The starting design is an antibody Fv set against a largely helical face of a LuxR C-terminal-related transcriptional regulator from Coriobacteriia.

Target: MPVKSSATNHVPEAAEGPAPGAAPSVDDAAIDPEAHLADFAGRFSLTPRETEVLAAATADERPLKHVAADMGISLRVLQRHLTSLYQKTGTQSRVGLTKLFWE

Starting design: VH: EVQLVESGGGLVKPGGSLRLSCAASGFTVEKDHMHWVRQAPGKGLEWVSSILAGSDTTYYADSVKGRFTISRDNSGNSLFLQMNSLRVEDTAVYYCARLGHVRSGYLVHYFLDNWGQGTLVTVSS VL: QSVLTQTPSASGTPGQRVTISCSGSRSIIGDDYIYWFQQFPGAAPQLLIYRDNNRPSGVPARFSGSKSDTSASLAISGLRSEDEAHYYCAAWDDILDGYVFGGGTKVTVL

Predicted structure:
Amino acid sequence: MPVKSSATNHVPEAAEGPAPGAAPSVDDAAIDPEAHLADFAGRFSLTPRETEVLAAATADERPLKHVAADMGISLRVLQRHLTSLYQKTGTQSRVGLTKLFWE
Amino acid sequence: EVQLVESGGGLVKPGGSLRLSCAASGFTVEKDHMHWVRQAPGKGLEWVSSILAGSDTTYYADSVKGRFTISRDNSGNSLFLQMNSLRVEDTAVYYCARLGHVRSGYLVHYFLDNWGQGTLVTVSS
Amino acid sequence: QSVLTQTPSASGTPGQRVTISCSGSRSIIGDDYIYWFQQFPGAAPQLLIYRDNNRPSGVPARFSGSKSDTSASLAISGLRSEDEAHYYCAAWDDILDGYVFGGGTKVTVL
Repeated sequence: MPVKSSATNHVPEAAEGPAPGAAPSVDDAAIDPEAHLADFAGRFSLTPRETEVLAAATADERPLKHVAADMGISLRVLQRHLTSLYQKTGTQSRVGLTKLFWE
Repeated sequence: EVQLVESGGGLVKPGGSLRLSCAASGFTVEKDHMHWVRQAPGKGLEWVSSILAGSDTTYYADSVKGRFTISRDNSGNSLFLQMNSLRVEDTAVYYCARLGHVRSGYLVHYFLDNWGQGTLVTVSS
Repeated sequence: QSVLTQTPSASGTPGQRVTISCSGSRSIIGDDYIYWFQQFPGAAPQLLIYRDNNRPSGVPARFSGSKSDTSASLAISGLRSEDEAHYYCAAWDDILDGYVFGGGTKVTVL
């Protein structure tokens, strides 16, 4: 599924990468972010809380302490869910999880 | 419009069985986490069981574990609760509920946003 | 035997502020989210507050949530007769992968 928005042709490799230009609508992406998240969550049997953590932890490179604060949960809770995510997805780290989610 | 309609409640003797149904419309039951929540007459809410999206992974309250089975029929877009070895303490209105969500930036928020009307189960000699 | 303990009742006159409390362990309240549900007689519960202090669309601003490490509160400012209902706090329990509910608080408008 190497589909990227052809309008700028998203990322990955052969297509132009996505860039945030003007404040576009959330519908500019070639892939519906809600559907992608739901499909991934279903594929790995993620709970609602694990799915919330997945979305927040893979969105950008904020330190995990800030991710937890932005979610309104403790870092300990965030880390517990990340451990479950690693086990369910067969990944070993936030970087591995992020790579798998966006592949 | 999301709708959830429970059915199958009724009067049953202790030790008996009932099967509750929840017909869903406006969303695909396979794609969302689904729950049963019950409320004994004059009492508070009690979570009973959950089934996760896409995987058929299930969870049960200790009070019903081994006696109740949650399931869904994706082709009929329906959720079920098979209740065996019923006890008087299982007397309650049983609600089917969807765990909905909304995205706010990079955060996704989950909440029980849709409930059915409930179906009454009475377990009595 | 709820892990979340609510006061059983609260009352006020129209226009007053009523506060409902929900107590529990730090691992359930302080470390994770609290939800509030409103239930009118004969009706299914409806979500009132999610993730401690957020209101779904359509919930009036006079409803607000707050919490500390072991206690959560729902405040109703400007109490109205239509606010007479039962209110339940709830939390997601990571062990059950499901919700646990408080015992409920009946709010009476005098």

Numbering is sequential along each chain; binder residues carry VH or VL, and unlabelled residues are the target's. CDR-H3 spreads across Glu34, Pro48, Glu52, Arg62 and Asp70, while CDR-H1 and CDR-H2 meet Pro48 and Thr47. VL covers Thr47 to Arg49 and Met71 to Ser74, and its aspartates pair with Arg49, Arg76 and Arg80. All structures and changes in binding here are predictions, not measurements.

The first variant is VL Y33H. The tyrosine lies against Arg49, Met71, Gly72 and Ile73 and hydrogen-bonds to the Met71 backbone. The mutation is predicted to improve binding greatly, and this variant becomes the parent. Histidine keeps the hydrogen bond but leaves Arg49, and the pose shifts, bringing VH Tyr59 onto Thr47. The smaller ring may let the Fv seat better.

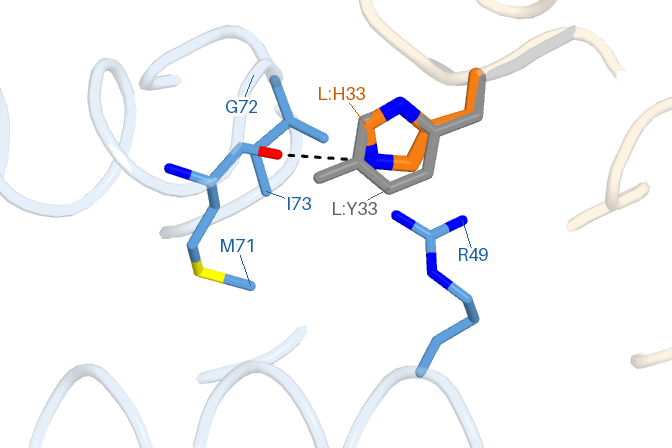
VL Y33H, with the old side chain gray, the new one orange, and target Arg49, Met71, Gly72 and Ile73 blue. Only one of the repeated predictions is pictured each time, with dashes for its possible hydrogen bonds; the text goes by what most predictions agree on, which may be fewer bonds.

VH V108L lengthens a CDR-H3 valine that only grazes Leu37, Glu52 and Ala55. Under this mutation, predicted affinity goes up, so it is kept. The pose adjusts and leucine rests on Thr51 and Glu52, probably filling space that valine cannot reach.

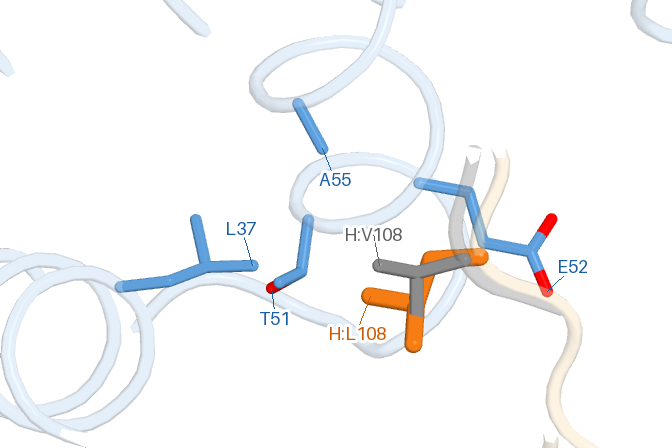
VH V108L with target Leu37, Thr51, Glu52 and Ala55.

VL D32M replaces the CDR-L1 aspartate paired with Arg49. The binder with methionine is expected to fall far short of the parent. No reliable pose emerges, but losing the salt bridge is a plausible cause.

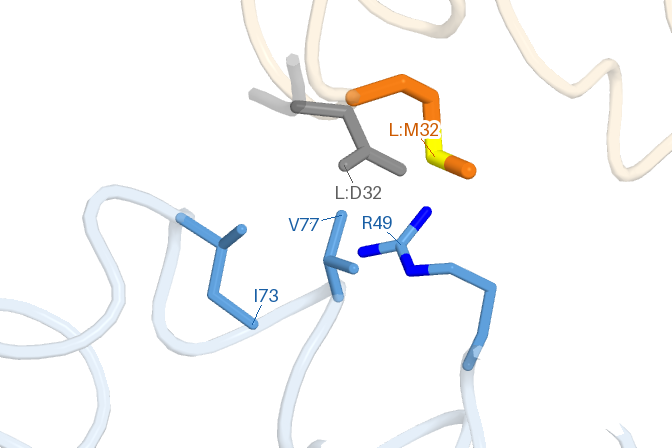
VL D32M, overlaid on the parent's pose, with target Arg49, Ile73 and Val77.

Consider VH L108T, which swaps the leucine on Thr51 and Glu52 for a short polar residue. Modelled binding worsens sharply, and leucine stays. This variant cannot be placed with confidence, though threonine shares valine's short, branched shape and presumably lacks the reach.

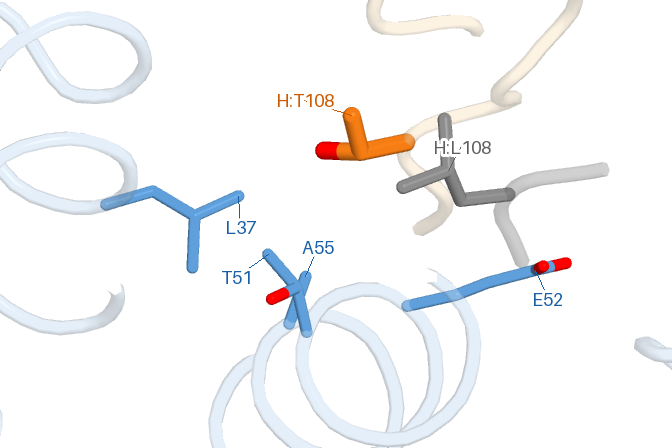
VH L108T with target Leu37, Thr51, Glu52 and Ala55.

VH H33Y changes a CDR-H1 histidine whose only contact is Pro48. Computed affinity rises substantially, making this the new parent. Tyrosine lies along Leu46, Thr47 and Pro48, hydrogen-bonding to the backbone of the first two and to Thr51. Elsewhere, VL Asp32 gains Val77 and VL Trp92 gains Thr47. The longer side chain seems to deliver its hydroxyl to polar groups at the start of a helix.

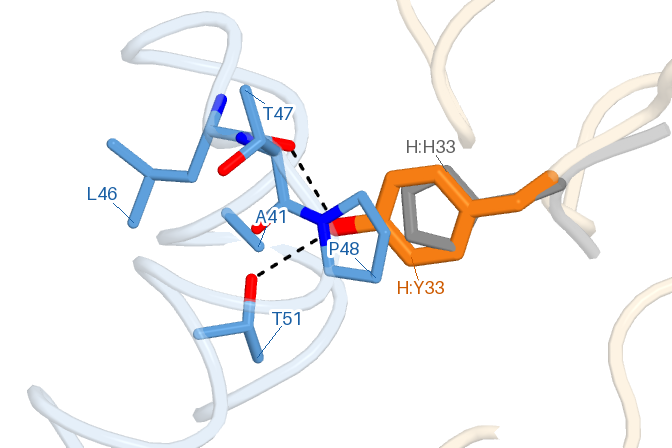
VH H33Y with target Leu46, Thr47, Pro48 and Thr51.

VL S27E puts an acid where a CDR-L1 serine hydrogen-bonds through its backbone to Arg76. The variant is predicted to match the parent and is not adopted. Glutamate touches Arg76 without forming a salt bridge, which may be why the added charge brings nothing.

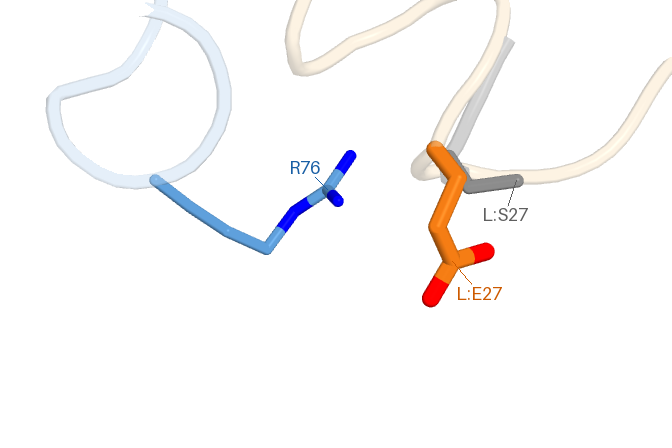
VL S27E beside target Arg76.

Consider VL D32Q, which neutralizes the aspartate now contacting both Arg49 and Val77. It is predicted to weaken binding severely. Glutamine hardly reaches either residue, and VL Trp92 loses Thr47. Together with the methionine result, this suggests that the position needs its charge and that polarity alone is insufficient.

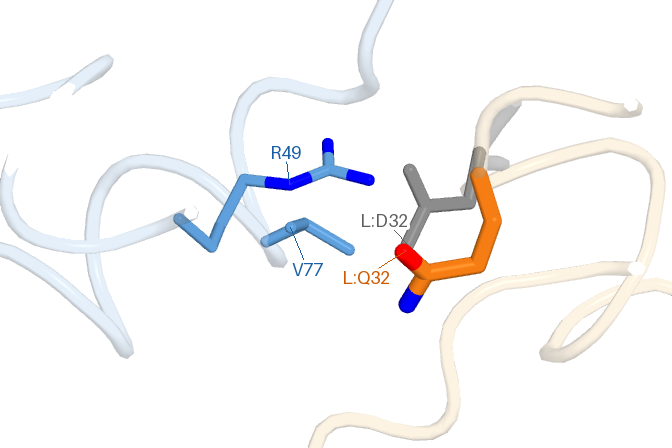
VL D32Q with target Arg49 and Val77.

VL W92K replaces the CDR-L3 tryptophan spanning Thr47, Pro48 and Arg49. Under this mutation, modelled affinity drops steeply. There is no trustworthy pose to inspect, but lysine gives up a broad ring and would probably put positive charge near Arg49.

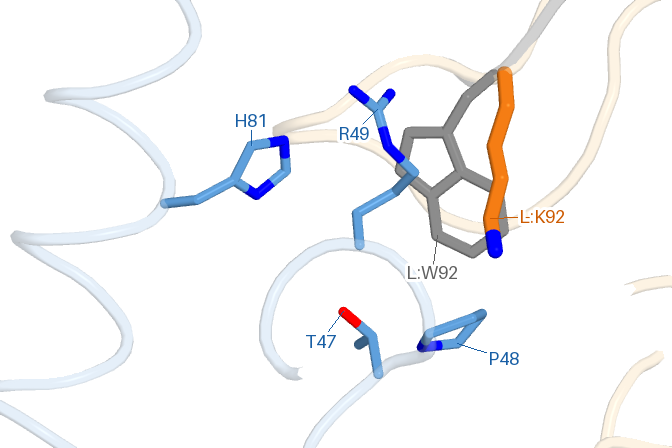
VL W92K, overlaid on the parent's pose, with target Thr47, Pro48, Arg49 and His81.

VH S55R enlarges a CDR-H2 serine that touches and hydrogen-bonds to Ser45. The binder with arginine is computed to underperform the parent by a wide margin. Arginine bonds to the Gly42 backbone instead, and although VH Thr57 settles against Ser45, VH Tyr33 loses its packing with Leu46. The long side chain apparently overshoots a site suited to a small one.

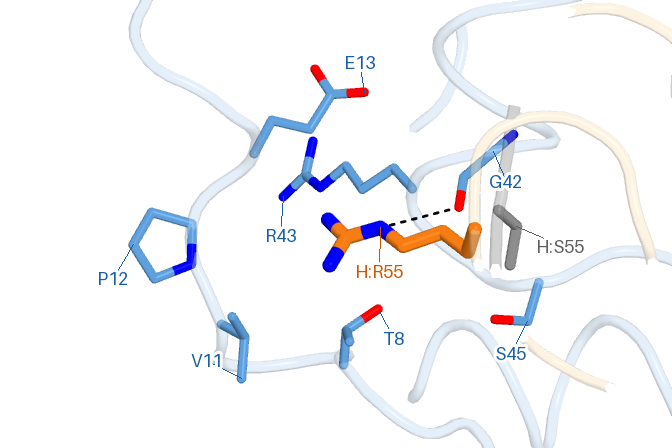
VH S55R with target Gly42, Arg43 and Ser45.

Consider VL D97F, which puts a ring in place of the CDR-L3 aspartate resting on Thr47. Predicted binding worsens. Phenylalanine still meets Thr47, but the pose shifts and both VH Tyr59 and VL Trp92 lose that residue, as though the ring crowds them out.

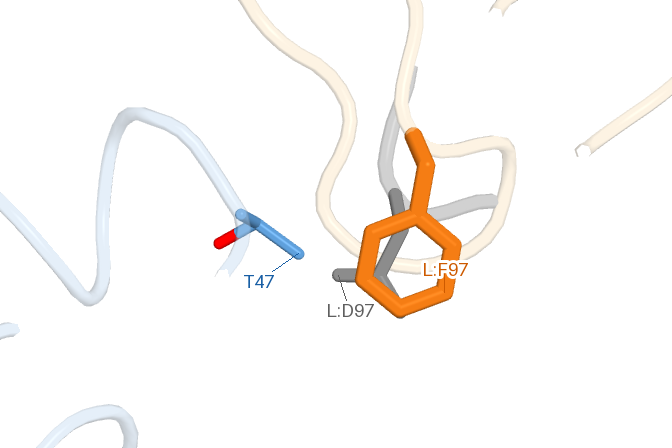
VL D97F beside target Thr47.

VL D31R reverses the charge of a CDR-L1 aspartate that forms a salt bridge with Arg76 and a backbone hydrogen bond with Ser74. Expected affinity falls a long way. In a shifted pose, the arginine touches Val77 but sits close to Arg76 and Arg80, where repulsion likely compounds the loss of the bridge.

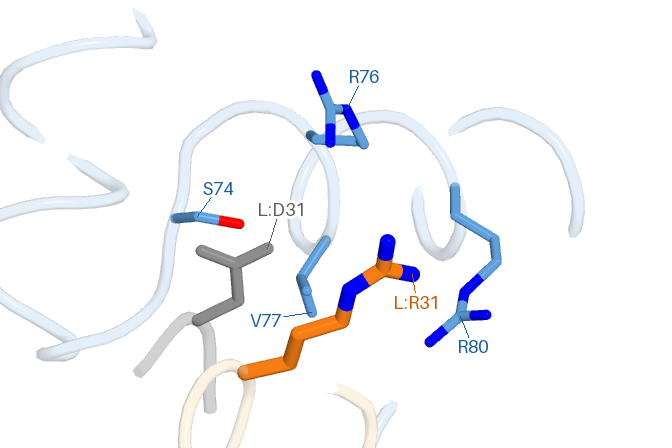
VL D31R with target Ser74, Arg76, Val77 and Arg80.

VH Y106R replaces a CDR-H3 tyrosine that lies on Ala56, Ala59 and Arg62 and hydrogen-bonds to Arg62 and Asp70. The binder with arginine roughly equals the parent in predicted binding, and tyrosine stays. Arginine holds on to Ala59, bonds to its backbone and forms a salt bridge with Asp60, seemingly an even trade.

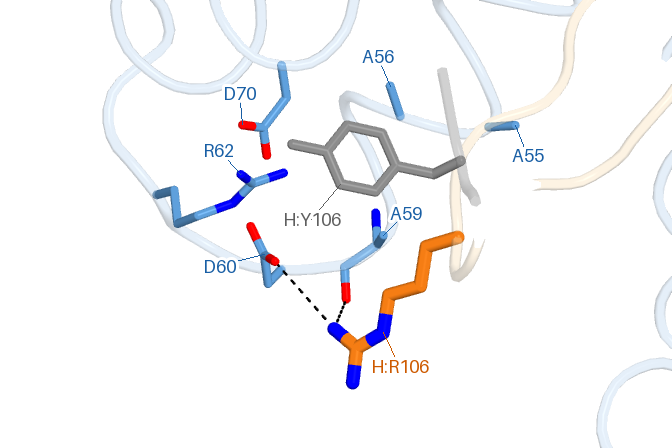
VH Y106R with target Ala56, Ala59, Asp60, Arg62 and Asp70.

Consider VL H33Y, which restores the original tyrosine where histidine touches Ile73 and bonds to the Met71 backbone. Computed binding becomes much worse. Tyrosine keeps both contacts and regains Arg49, but the pose moves, costing the packing of VH Tyr33 with Leu46, VL Asp32 with Val77 and VL Trp92 with Thr47. Again the larger ring appears to hinder seating.

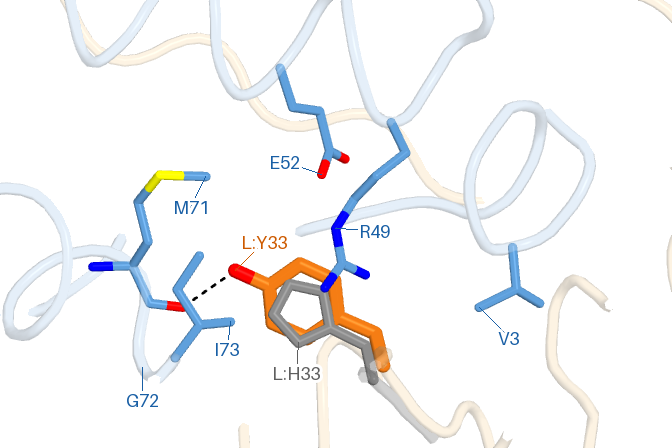
VL H33Y with target Arg49, Met71, Gly72 and Ile73.

VH Y110P removes a CDR-H3 tyrosine that covers Pro48, Thr51 and Glu52 and bonds to Glu52 through its backbone. Under this mutation, predicted affinity plunges. The pose is uncertain, but proline has neither an aromatic ring nor a backbone NH, and it may also distort the loop.

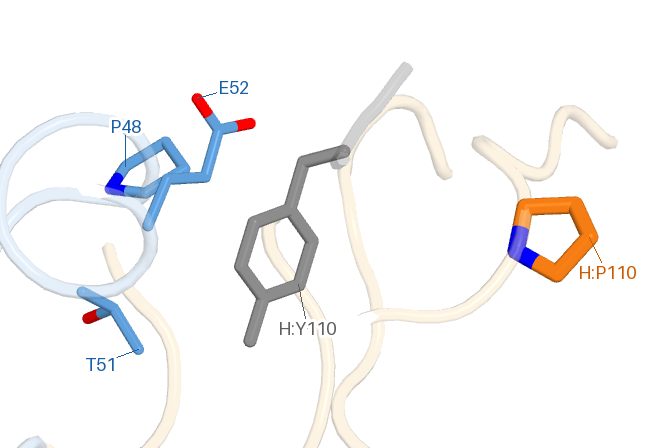
VH Y110P, overlaid on the parent's pose, with target Pro48, Thr51 and Glu52.

VH Y106W enlarges the ring that contacts Ala56, Ala59, Arg62 and Asp70. The binder with tryptophan is expected to match the parent and is not retained. Of those contacts only Ala59 survives, while VL picks up contacts with Gly72 and Arg80. Either these compensate or the tyrosine's hydrogen bonds contribute little.

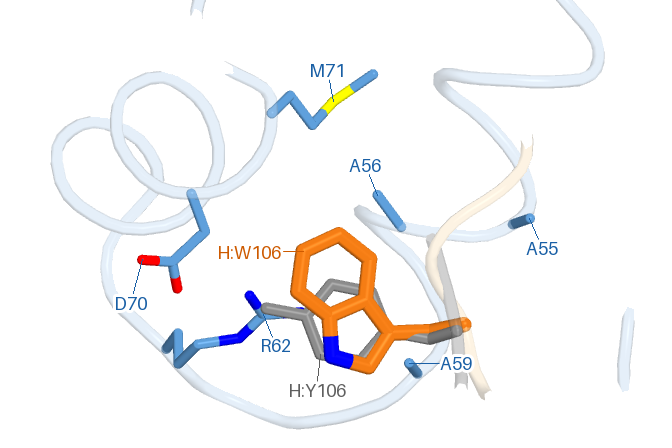
VH Y106W with target Ala56, Ala59, Arg62 and Asp70.

Consider VL D31S, which trims the aspartate lying against Ser74 and paired with Arg76. Modelled binding deteriorates greatly. The backbone bond to Ser74 remains, but the salt bridge goes, the pose shifts, and VL Trp92 slips off Thr47 and Arg49. Since a neutral residue also fares badly, the negative charge itself probably matters.

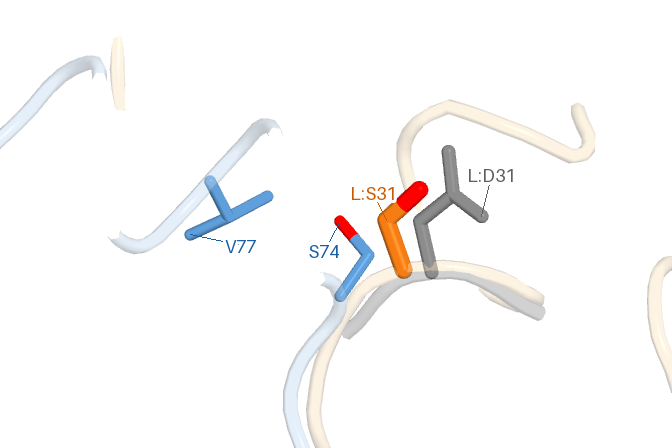
VL D31S with target Ser74 and Val77.

VH S55Q lengthens the serine bonded to Ser45 without adding charge. Predicted affinity goes down sharply. Like arginine, glutamine trades Ser45 for Gly42, and here VH Tyr59 also leaves Thr47. That points to size more than charge as the problem.

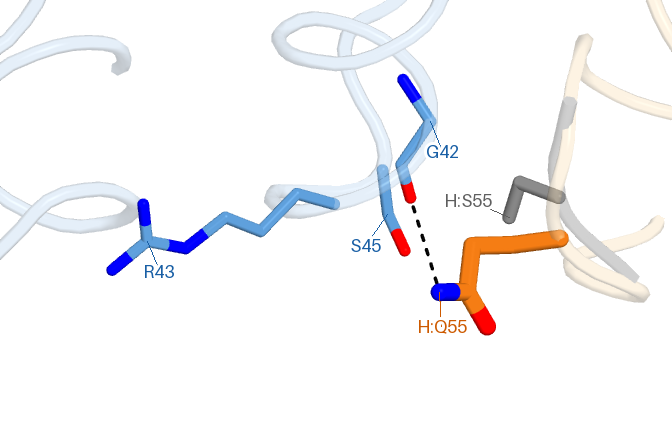
VH S55Q with target Gly42, Arg43 and Ser45.

The best design overall carries VL Y33H, VH V108L and VH H33Y. Its interface is confidently modelled, and it is predicted to bind far better than the starting design.

Final design: VH: EVQLVESGGGLVKPGGSLRLSCAASGFTVEKDYMHWVRQAPGKGLEWVSSILAGSDTTYYADSVKGRFTISRDNSGNSLFLQMNSLRVEDTAVYYCARLGHVRSGYLLHYFLDNWGQGTLVTVSS VL: QSVLTQTPSASGTPGQRVTISCSGSRSIIGDDHIYWFQQFPGAAPQLLIYRDNNRPSGVPARFSGSKSDTSASLAISGLRSEDEAHYYCAAWDDILDGYVFGGGTKVTVL

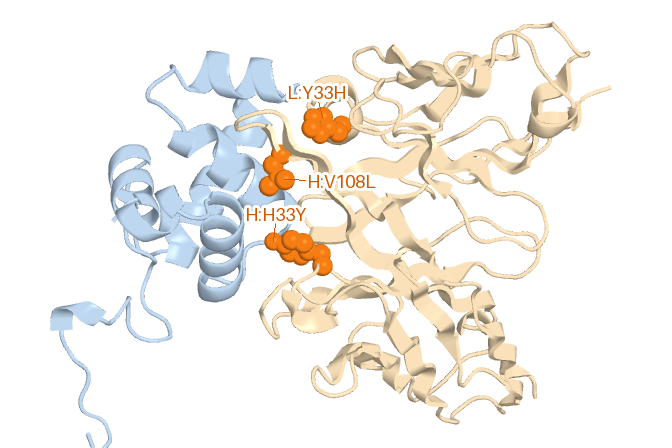
The final complex, with the target pale blue, the binder pale orange and the side chains that differ from the start as orange spheres.

The predictions favor a binder that wraps the target from Leu46 to Glu52 in aromatic and nonpolar side chains: tyrosine at VH 33 for packing and hydrogen bonds, leucine at VH 108 for reach, and the rings of VH Tyr110 and VL Trp92. Alongside, they favor aspartates at VL 31 and VL 32 to meet Arg76 and Arg49, histidine over tyrosine at VL 33, and a small serine at VH 55 facing Ser45. VH 106 and VL 27 tolerate the substitutions tried, without gain. The predictions argue against neutralizing or reversing those two acids, adding bulk at VH 55 or VL 97, shortening VH 108, and putting lysine at VL 92 or proline at VH 110.